Reshaping a minibinder for a bacterial Nudix hydrolase

The target was a bacterial Nudix hydrolase domain-containing protein.

Target sequence: MKKDVICPHCGKPYSCYRNPTPTTDVVIYEPGRGVVIITRANPPLGYALPGGFIDEGEQAEAAAVREMREETGLDVELTGLLGVYSRPDRDPRQHTLSVVFTGRPRDPEALRAGDDAAGAAFYPPDDLPEPLAFDHARILADFREVLAGRRMLGAVELPARKGDC

Starting minibinder: GMSEEERRLNYEELMKIMRLVLKKLEKQKPSPEKRERKIQHSITFLEQQGNEEALAEFKRLVEEQQ

Predicted complex (target, then binder):
């Protein structure tokens, strides 16, 4: 939907599309340890999947890997696309959509809470902590269906390799 | 550093969340072992938030629910 907005610098109107804000989250899973969950330090408060905004010019898969390093200290190998979660009320702050991947930590021992999180830990997928923020309880229920073999993952596109033209 | 108003709003948000957790536990009536794990998850959450008043009030409400 296009809308006219007023430039706060010059006062002239211009048209722009008003879109949901794109984000990404990753279900980082290590067999024998569980799923990585962070503790949010800012509202909306709760436990959550690690994730963040997808930057302009950034491939969703690249944003996911970058955000995992920033928020958890983990280098994550993406293993699939779990889904897109875009209900208008999933984020009380604004309409966001999340492209949610699954991933495996290359070194699970490197897990740490990032600067903006109050904590980070692995939890068994059948004993997740409460309370979960956003729609993350729904996302994690869907992931349990993947583990049970009742739901399939979509493909991921690896970021372009350094040196590829 | 949190201001008095910020501390009060943080406490109120935390207690809103914790009352919902307790209401869910009361309705679901999990096994004693599962109930204790869920309560410990909430205690850990409150400890990580650093709000001693909310932690103390949550523990008090847990005792009342028993």
């Amino acid at each position: 939907m296009k809308k006219d907005v007023i430039c706060p610098h010059c006062g002239k109107p211009y048209s722009c599309y008003r879109n949901p804000t794109p984000t990404t989250d990753v279900v980082i899973y290590e067999p024998g340890r569980g799923v990585v969950i962070i503790t949010r330090a800012n509202p909306p408060l709760g436990y959550a999947l690690p994730g963040g905004f997808i930057d302009e010019g950034e491939q969703a898969e690249a944003a996911a890997v970058r955000e995992m390093r920033e928020e958890t200290g983990l280098d994550v190998e993406l293993t699939g696309l779990l889904g897109v979660y875009s209900r208008p009320d999933r984020d009380p702050r604004q309409h966001t959509l999340s492209v949610v991947f699954t991933g495996r930590p290359r070194d699970p021992e490197a897990l740490r809470a990032g600067d903006d999180a109050a904590g980070a830990a692995f939890y068994p997928p059948d004993d997740l902590p409460e309370p979960l923020a956003f729609d993350h309880a729904r996302i994690l229920a869907d992931f349990r269906e993947v583990l049970a073999g009742r739901r399939m993952l979509g493909a991921v596109e690896l970021p372009a390799r350094k040196g590829d033209c | 550093g949190m201001s008095e108003e910020e501390r009060r709003l943080n406490y109120e948000e935390l207690m809103k969340i914790m009352r919902l957790v307790l209401k869910k536990l009361e309705k679901q009536k999990p096994s004693p072992e599962k109930r204790e794990r869920k309560i410990q998850h909430s205690i850990t959450f409150l400890e990580q938030q650093g709000n001693e008043e909310a932690l103390a009030e949550f523990k008090r409400l847990v005792e009342e629910q028993q």

Every verdict on binding here came from a prediction, and the structures too were computed rather than measured.

Step 1 swapped the binder's Ile17 to Leu in helix 1, and Arg37 to Gln and His41 to Asp in helix 2. The starting design had no reliable position on the target, so the old contacts were unknown. For this binder, the swaps were predicted to be roughly binding-neutral. The variant could not be placed either, and the starting design remained the template, the best sequence so far.

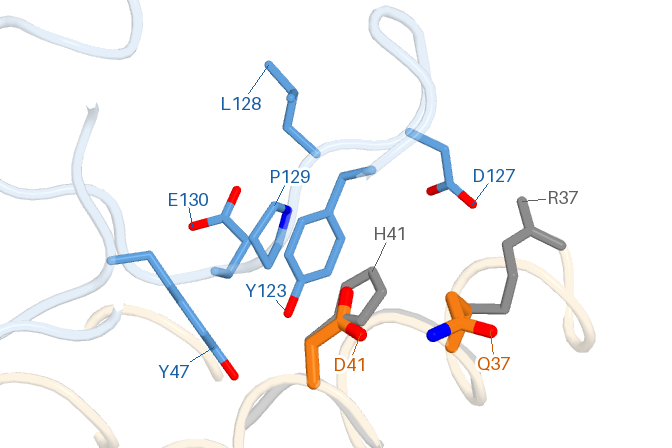
His41 to Asp and Arg37 to Gln near target Tyr47, Tyr123 and Asp127, with old side chains in gray, new ones in orange and target residues in blue. These views use one predicted model apiece and draw its polar contacts as dashes; some don't hold up in repeat predictions, and the text doesn't count them.

Step 2 paired Ile17 to Leu with Val62 to Ala in helix 3, again with no known contacts to start from. The sequence containing both was predicted to bind more tightly and became the template. Leu17 now lay against target Leu45 and Pro131, while Ala62 made no lasting contact. Leucine plausibly suited that nonpolar patch, with its companions in step 1 masking the benefit, but an indirect effect of Ala62 was also possible.

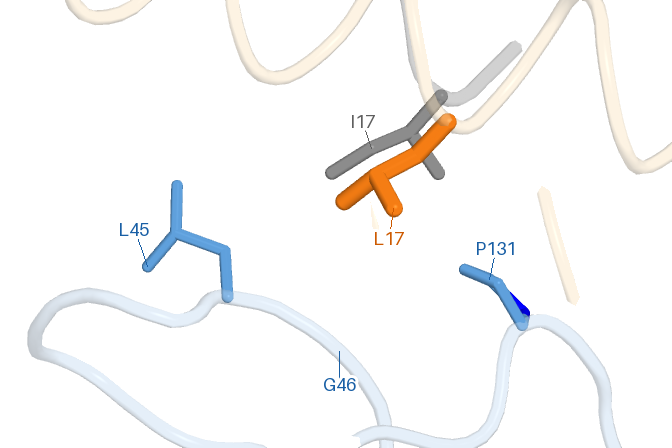
Ile17 to Leu beside target Leu45, Gly46 and Pro131.

Step 3 changed Lys24 to Arg in helix 1, and His41 to Glu and Phe45 to Asp in helix 2. Lys24 had formed a salt bridge with target Glu130. His41 had rested on target Tyr123, Asp127 and Pro129, and Phe45 on target Thr39, Leu45, Gly46, Tyr47 and Pro131. Both had backbone hydrogen bonds to target Tyr47. In this variant, the modelled interaction was greatly weakened, and no dependable binding position remained. Burying a charge in place of an aromatic ring was probably costly, as was adding an acid near target Asp127.

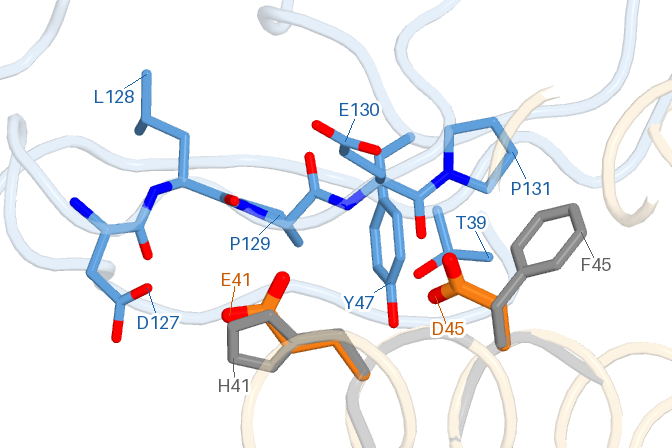
Phe45 to Asp and His41 to Glu, overlaid on the template's pose, with target Thr39, Tyr47, Asp127 and Pro131.

Step 4 combined Val21 to Tyr in helix 1 with Phe45 to Asn. Val21 had leaned on target Pro131, part of the patch Phe45 covered. With these swaps, the binder ended up with far worse predicted binding and no clear docking position. Asparagine may have been too small and polar to replace the ring, or tyrosine too bulky for valine's space.

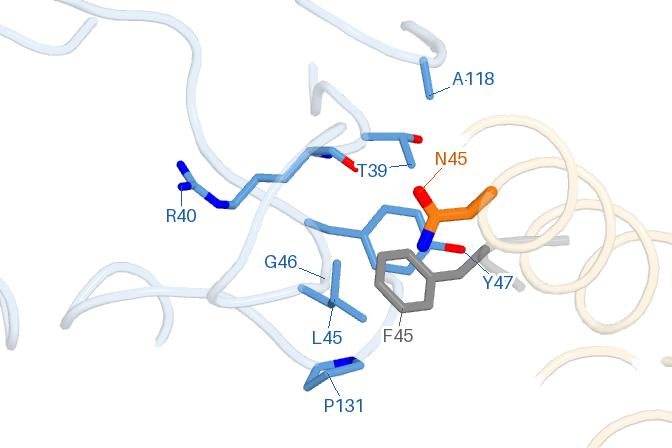
Phe45 to Asn among target Thr39, Leu45, Tyr47 and Pro131.

Step 5 swapped Leu17 to Arg, along with Lys34 to Phe and Arg37 to Glu in helix 2. Leu17 had touched target Leu45 and Pro131, Lys34 had no regular partner, and Arg37 had a salt bridge to target Asp127. For this binder, the swaps were predicted to hinder binding severely. The complex became too uncertain to read. Likely causes were a charge on the nonpolar patch and an acid facing target Asp127.

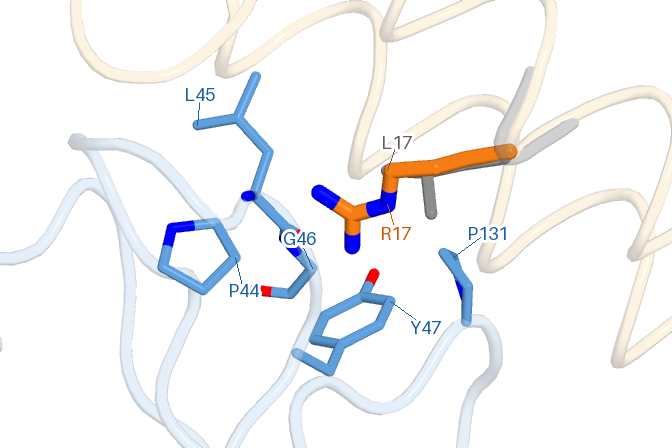
Leu17 to Arg, overlaid on the template's pose, with target Pro44, Leu45 and Pro131.

Step 6 tried Val21 to Tyr with Lys38 to Trp in helix 2. Val21 had contacted target Pro131, while Lys38 had paired with target Asp127 and hydrogen-bonded to the backbone of target Leu128. The sequence containing these swaps bound far more loosely in the prediction, without a settled position. Tryptophan could not supply lysine's charge, though Tyr21, now present in two large losses, was also a suspect.

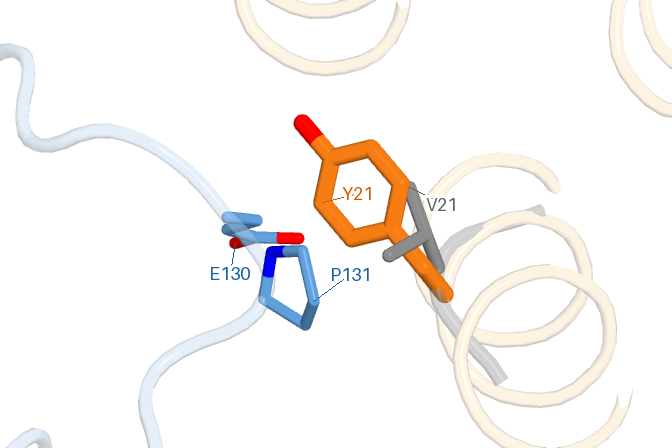
Val21 to Tyr, overlaid on the template's pose, with target Glu130 and Pro131.

Step 7 changed His41 to Arg and Thr44 to Asp in helix 2. His41 had sat among target Tyr47, Tyr123, Asp127 and Pro129, and Thr44 had only grazed target Tyr47. In this variant, the predicted interaction was weakened, and the binder's placement became uncertain. Perhaps histidine's compact ring fitted better than a long charged side chain, although Asp44 could also have been responsible.

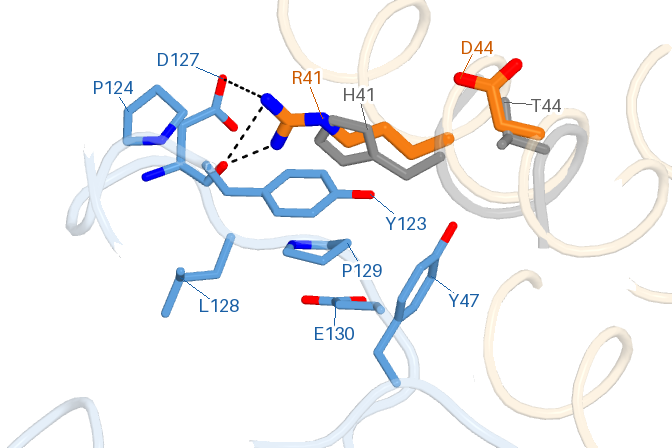
His41 to Arg and Thr44 to Asp near target Tyr47, Tyr123, Asp127 and Pro129.

Step 8 swapped Leu17 to Ala, Arg37 to Leu and Phe45 to Ile. Leu17 and Phe45 had shared target Leu45 and Pro131, and Arg37 had paired with target Asp127. The binder ended up with much worse computed binding and no trustworthy pose. Nonpolar character alone was apparently insufficient: alanine and isoleucine offered less surface than the residues they replaced, and leucine could not form a salt bridge.

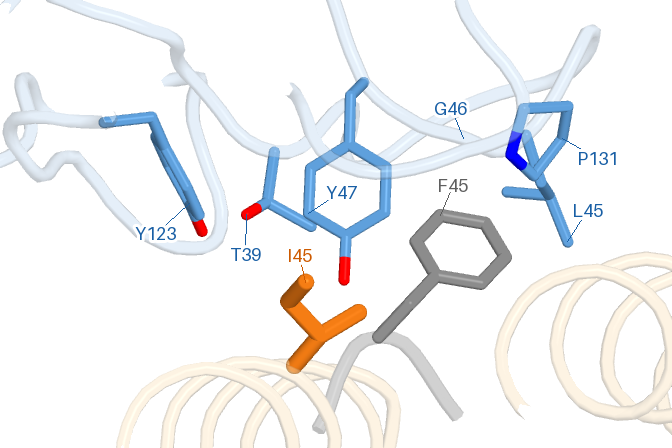
Phe45 to Ile among target Thr39, Leu45, Tyr47 and Pro131.

Step 9 changed Leu9 to Ala and Asn10 to Gln in helix 1, and Gln49 to Ile in helix 2. Leu9 had no lasting contact, Asn10 had brushed target Leu45, and Gln49 had hydrogen-bonded to the backbone of target Arg40. For this binder, the swaps were predicted to help binding greatly, and all three entered the template. Ala9 and Gln10 behaved like their predecessors, while Ile49 traded the hydrogen bond for light contact with target Thr39, Arg40 and Leu45. It may have extended the nonpolar face beside binder Phe45, but such faint contacts did not explain so large a gain.

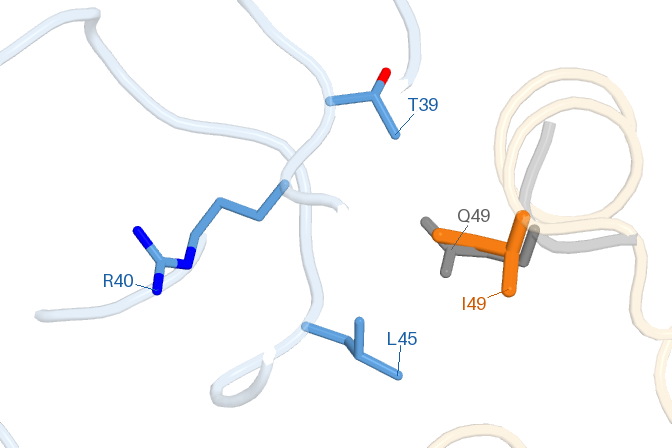
Gln49 to Ile beside target Thr39, Arg40 and Leu45.

Step 10 swapped Leu14 to Ala and Lys16 to Arg in helix 1, and Ser42 to Ala in helix 2. Leu14 had pressed on target Leu45, Lys16 had no regular partner, and Ser42 had hydrogen-bonded to the backbone of target Glu130. The sequence containing these swaps was predicted to bind more tightly and became the template. The alanines only skimmed those same target residues, and Arg16 stayed free. With contacts reduced, one possible explanation was alanine's tendency to stabilize helices.

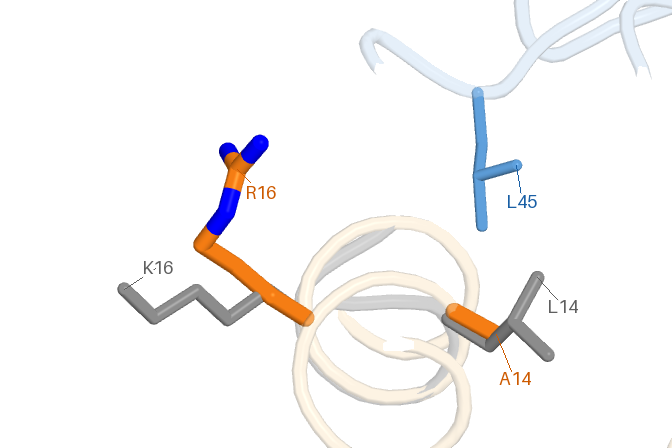
Leu14 to Ala and Lys16 to Arg, shown with target Leu45.

Step 11 changed Lys38 to Arg and Ile43 to Ala in helix 2. Lys38 had held target Asp127 and Leu128, while Ile43 had not engaged the target. In this variant, the predicted interaction was roughly preserved, and the template stayed. Arg38 lost both links and just reached target Glu130, and Ala43 remained unengaged. A positive charge near this acidic loop may have been enough.

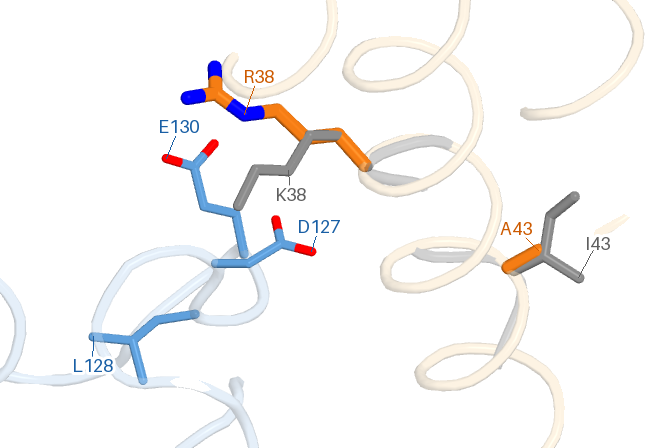
Lys38 to Arg and Ile43 to Ala, shown with target Asp127, Leu128 and Glu130.

Step 12 tried Lys27 to Arg in helix 1 and Lys34 to Glu, where neither lysine had a stable target contact. The binder ended up with about the same predicted binding, so the template was kept. The new residues found no partners either, which probably explained why even a charge reversal was tolerated.

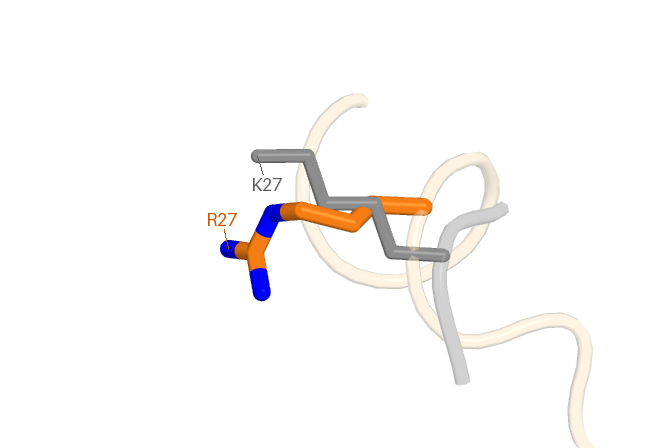
Lys27 to Arg, with no target residue close enough to draw.

Step 13 swapped Glu13 to Ser in helix 1, and Arg37 to Lys and Gln48 to Met in helix 2. Glu13 had lain against target Pro44 and Leu45, hydrogen-bonding to the latter's backbone. Arg37 had paired with target Asp127, and Gln48 had touched target Thr39 and Ala118, with a hydrogen bond to the threonine. For this binder, the swaps were predicted to hinder binding sharply, and no reliable complex emerged. Serine may have been too short, methionine lacked glutamine's amide, and lysine may have been an imperfect stand-in for arginine.

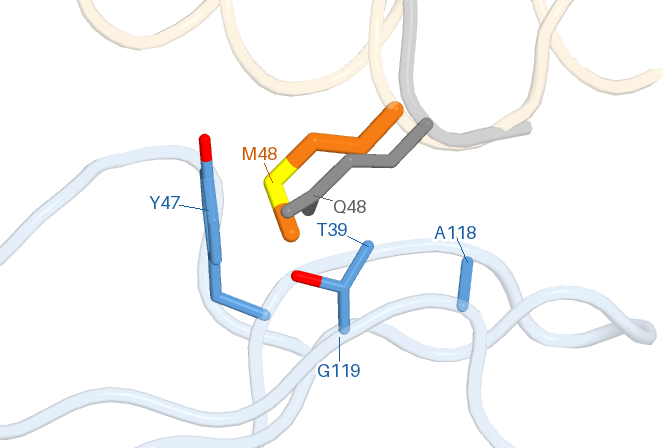
Gln48 to Met near target Thr39, Tyr47, Ala118 and Gly119.

Step 14 changed Val21 to Lys, Arg37 to Ser and Lys38 to Asp. Val21 had rested on target Pro131, and the other two had salt bridges to target Asp127. The sequence containing these swaps was predicted to bind far more loosely. Lys21 paired with target Glu130, which binder Lys24 no longer lay against. Ser37 hydrogen-bonded to target Asp127, and binder Lys34 gained a salt bridge to it. Asp38, however, sat near target Asp127 and Glu130, so repulsion and lost contacts probably outweighed the new bonds.

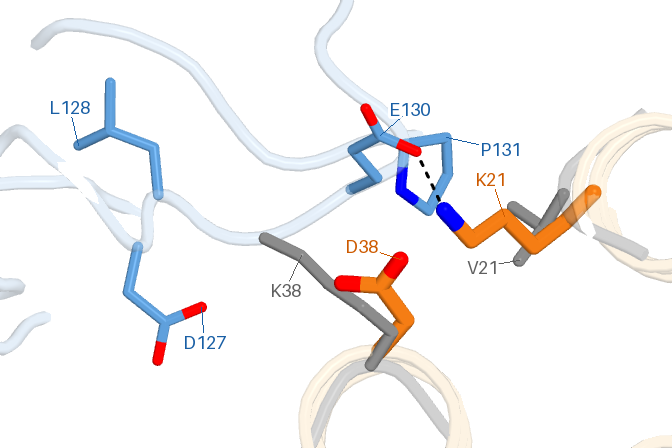
Lys38 to Asp and Val21 to Lys near target Asp127, Glu130 and Pro131.

Step 15 swapped Ala14 to Leu and Ile49 to Phe. Both old residues had brushed target Leu45, and Ile49 had also grazed target Thr39, Arg40, Ala41 and Ala118. In this variant, the modelled interaction was greatly weakened. Yet Leu14 packed against target Leu45, Phe49 against target Thr39, Ala41 and Leu45, and binder Gln48 gained a hydrogen bond to the backbone of target Gly119. These contacts did not explain the loss, though extra bulk may have strained the fit.

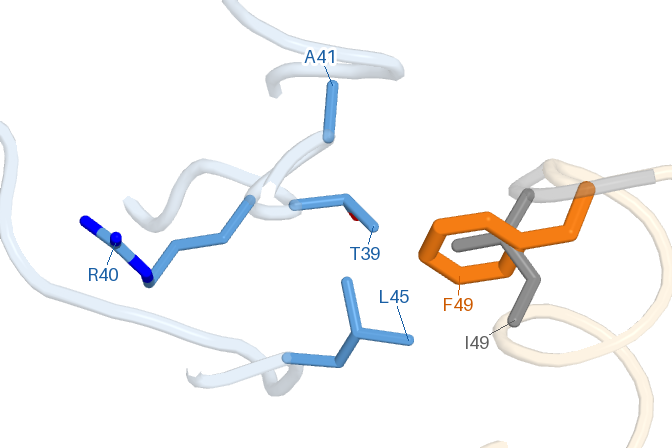
Ile49 to Phe beside target Thr39, Arg40, Ala41 and Leu45.

Step 16 combined Lys23 to Ala and Gln28 to Glu in helix 1 with Lys38 to Arg. Only Lys38 had steady partners, target Asp127 and Leu128. The binder ended up binding about as well as before in the prediction, leaving the template unchanged. Ala23 and Glu28 stayed free, and this time Arg38 kept both the salt bridge and the backbone hydrogen bond, again suggesting that either positive residue could serve.

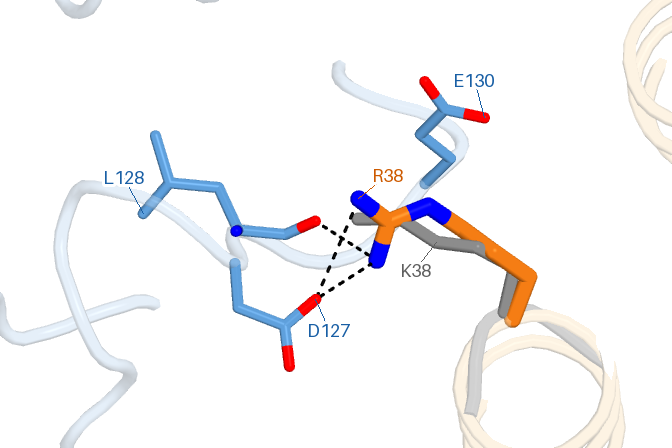
Lys38 to Arg beside target Asp127, Leu128 and Glu130.

Step 17 changed Ala9 to Glu and Glu13 to Tyr in helix 1, and Glu47 to Gln in helix 2. Only Glu13 had engaged the target, at its Pro44 and Leu45. For this binder, the swaps were predicted to hinder binding strongly. Tyr13 touched the same residues but lost the hydrogen bond to the backbone of target Leu45, while Glu9 and Gln47 made no lasting contact. The missing bond was a plausible cause, consistent with step 13, though never tested alone.

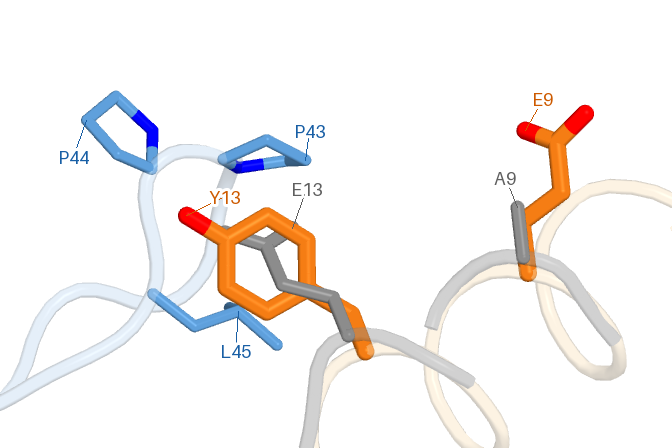
Glu13 to Tyr and Ala9 to Glu, shown with target Pro43, Pro44 and Leu45.

The best design was the template from step 10, with a confidently modelled interface and far better predicted binding than the start. It carried Leu9 to Ala, Asn10 to Gln, Leu14 to Ala, Lys16 to Arg, Ile17 to Leu, Ser42 to Ala, Gln49 to Ile and Val62 to Ala.

Final sequence: GMSEEERRAQYEEAMRLMRLVLKKLEKQKPSPEKRERKIQHAITFLEQIGNEEALAEFKRLAEEQQ

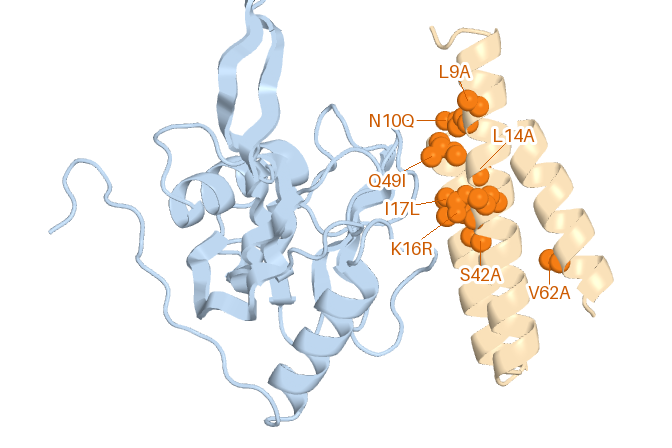
The final complex, with the target in pale blue, the binder in pale orange and side chains that differ from the start as orange spheres.

Because swaps always came in groups, the lessons for single positions remained inferences. The predictions favored a nonpolar center, with binder Phe45 spread across target Thr39, Leu45, Gly46, Tyr47 and Pro131, and binder Leu17, Met18 and Val21 gathered around that proline. Around it they favored hydrogen bonds from binder Glu13, His41 and Gln48 to target Leu45, Tyr47 and Thr39, respectively. They also favored positive charge facing target Asp127 and Glu130, supplied by binder Lys24, Arg37 and either lysine or arginine at 38.

At the binder's edges, the predictions favored modest side chains, with alanine at 14 and 42 and isoleucine at 49. They went against designs that shrank the nonpolar center or made it polar, placed acids opposite the target's acidic loop, gave up the hydrogen bonds at binder positions 13 and 48, or put large rings at 21 or 49.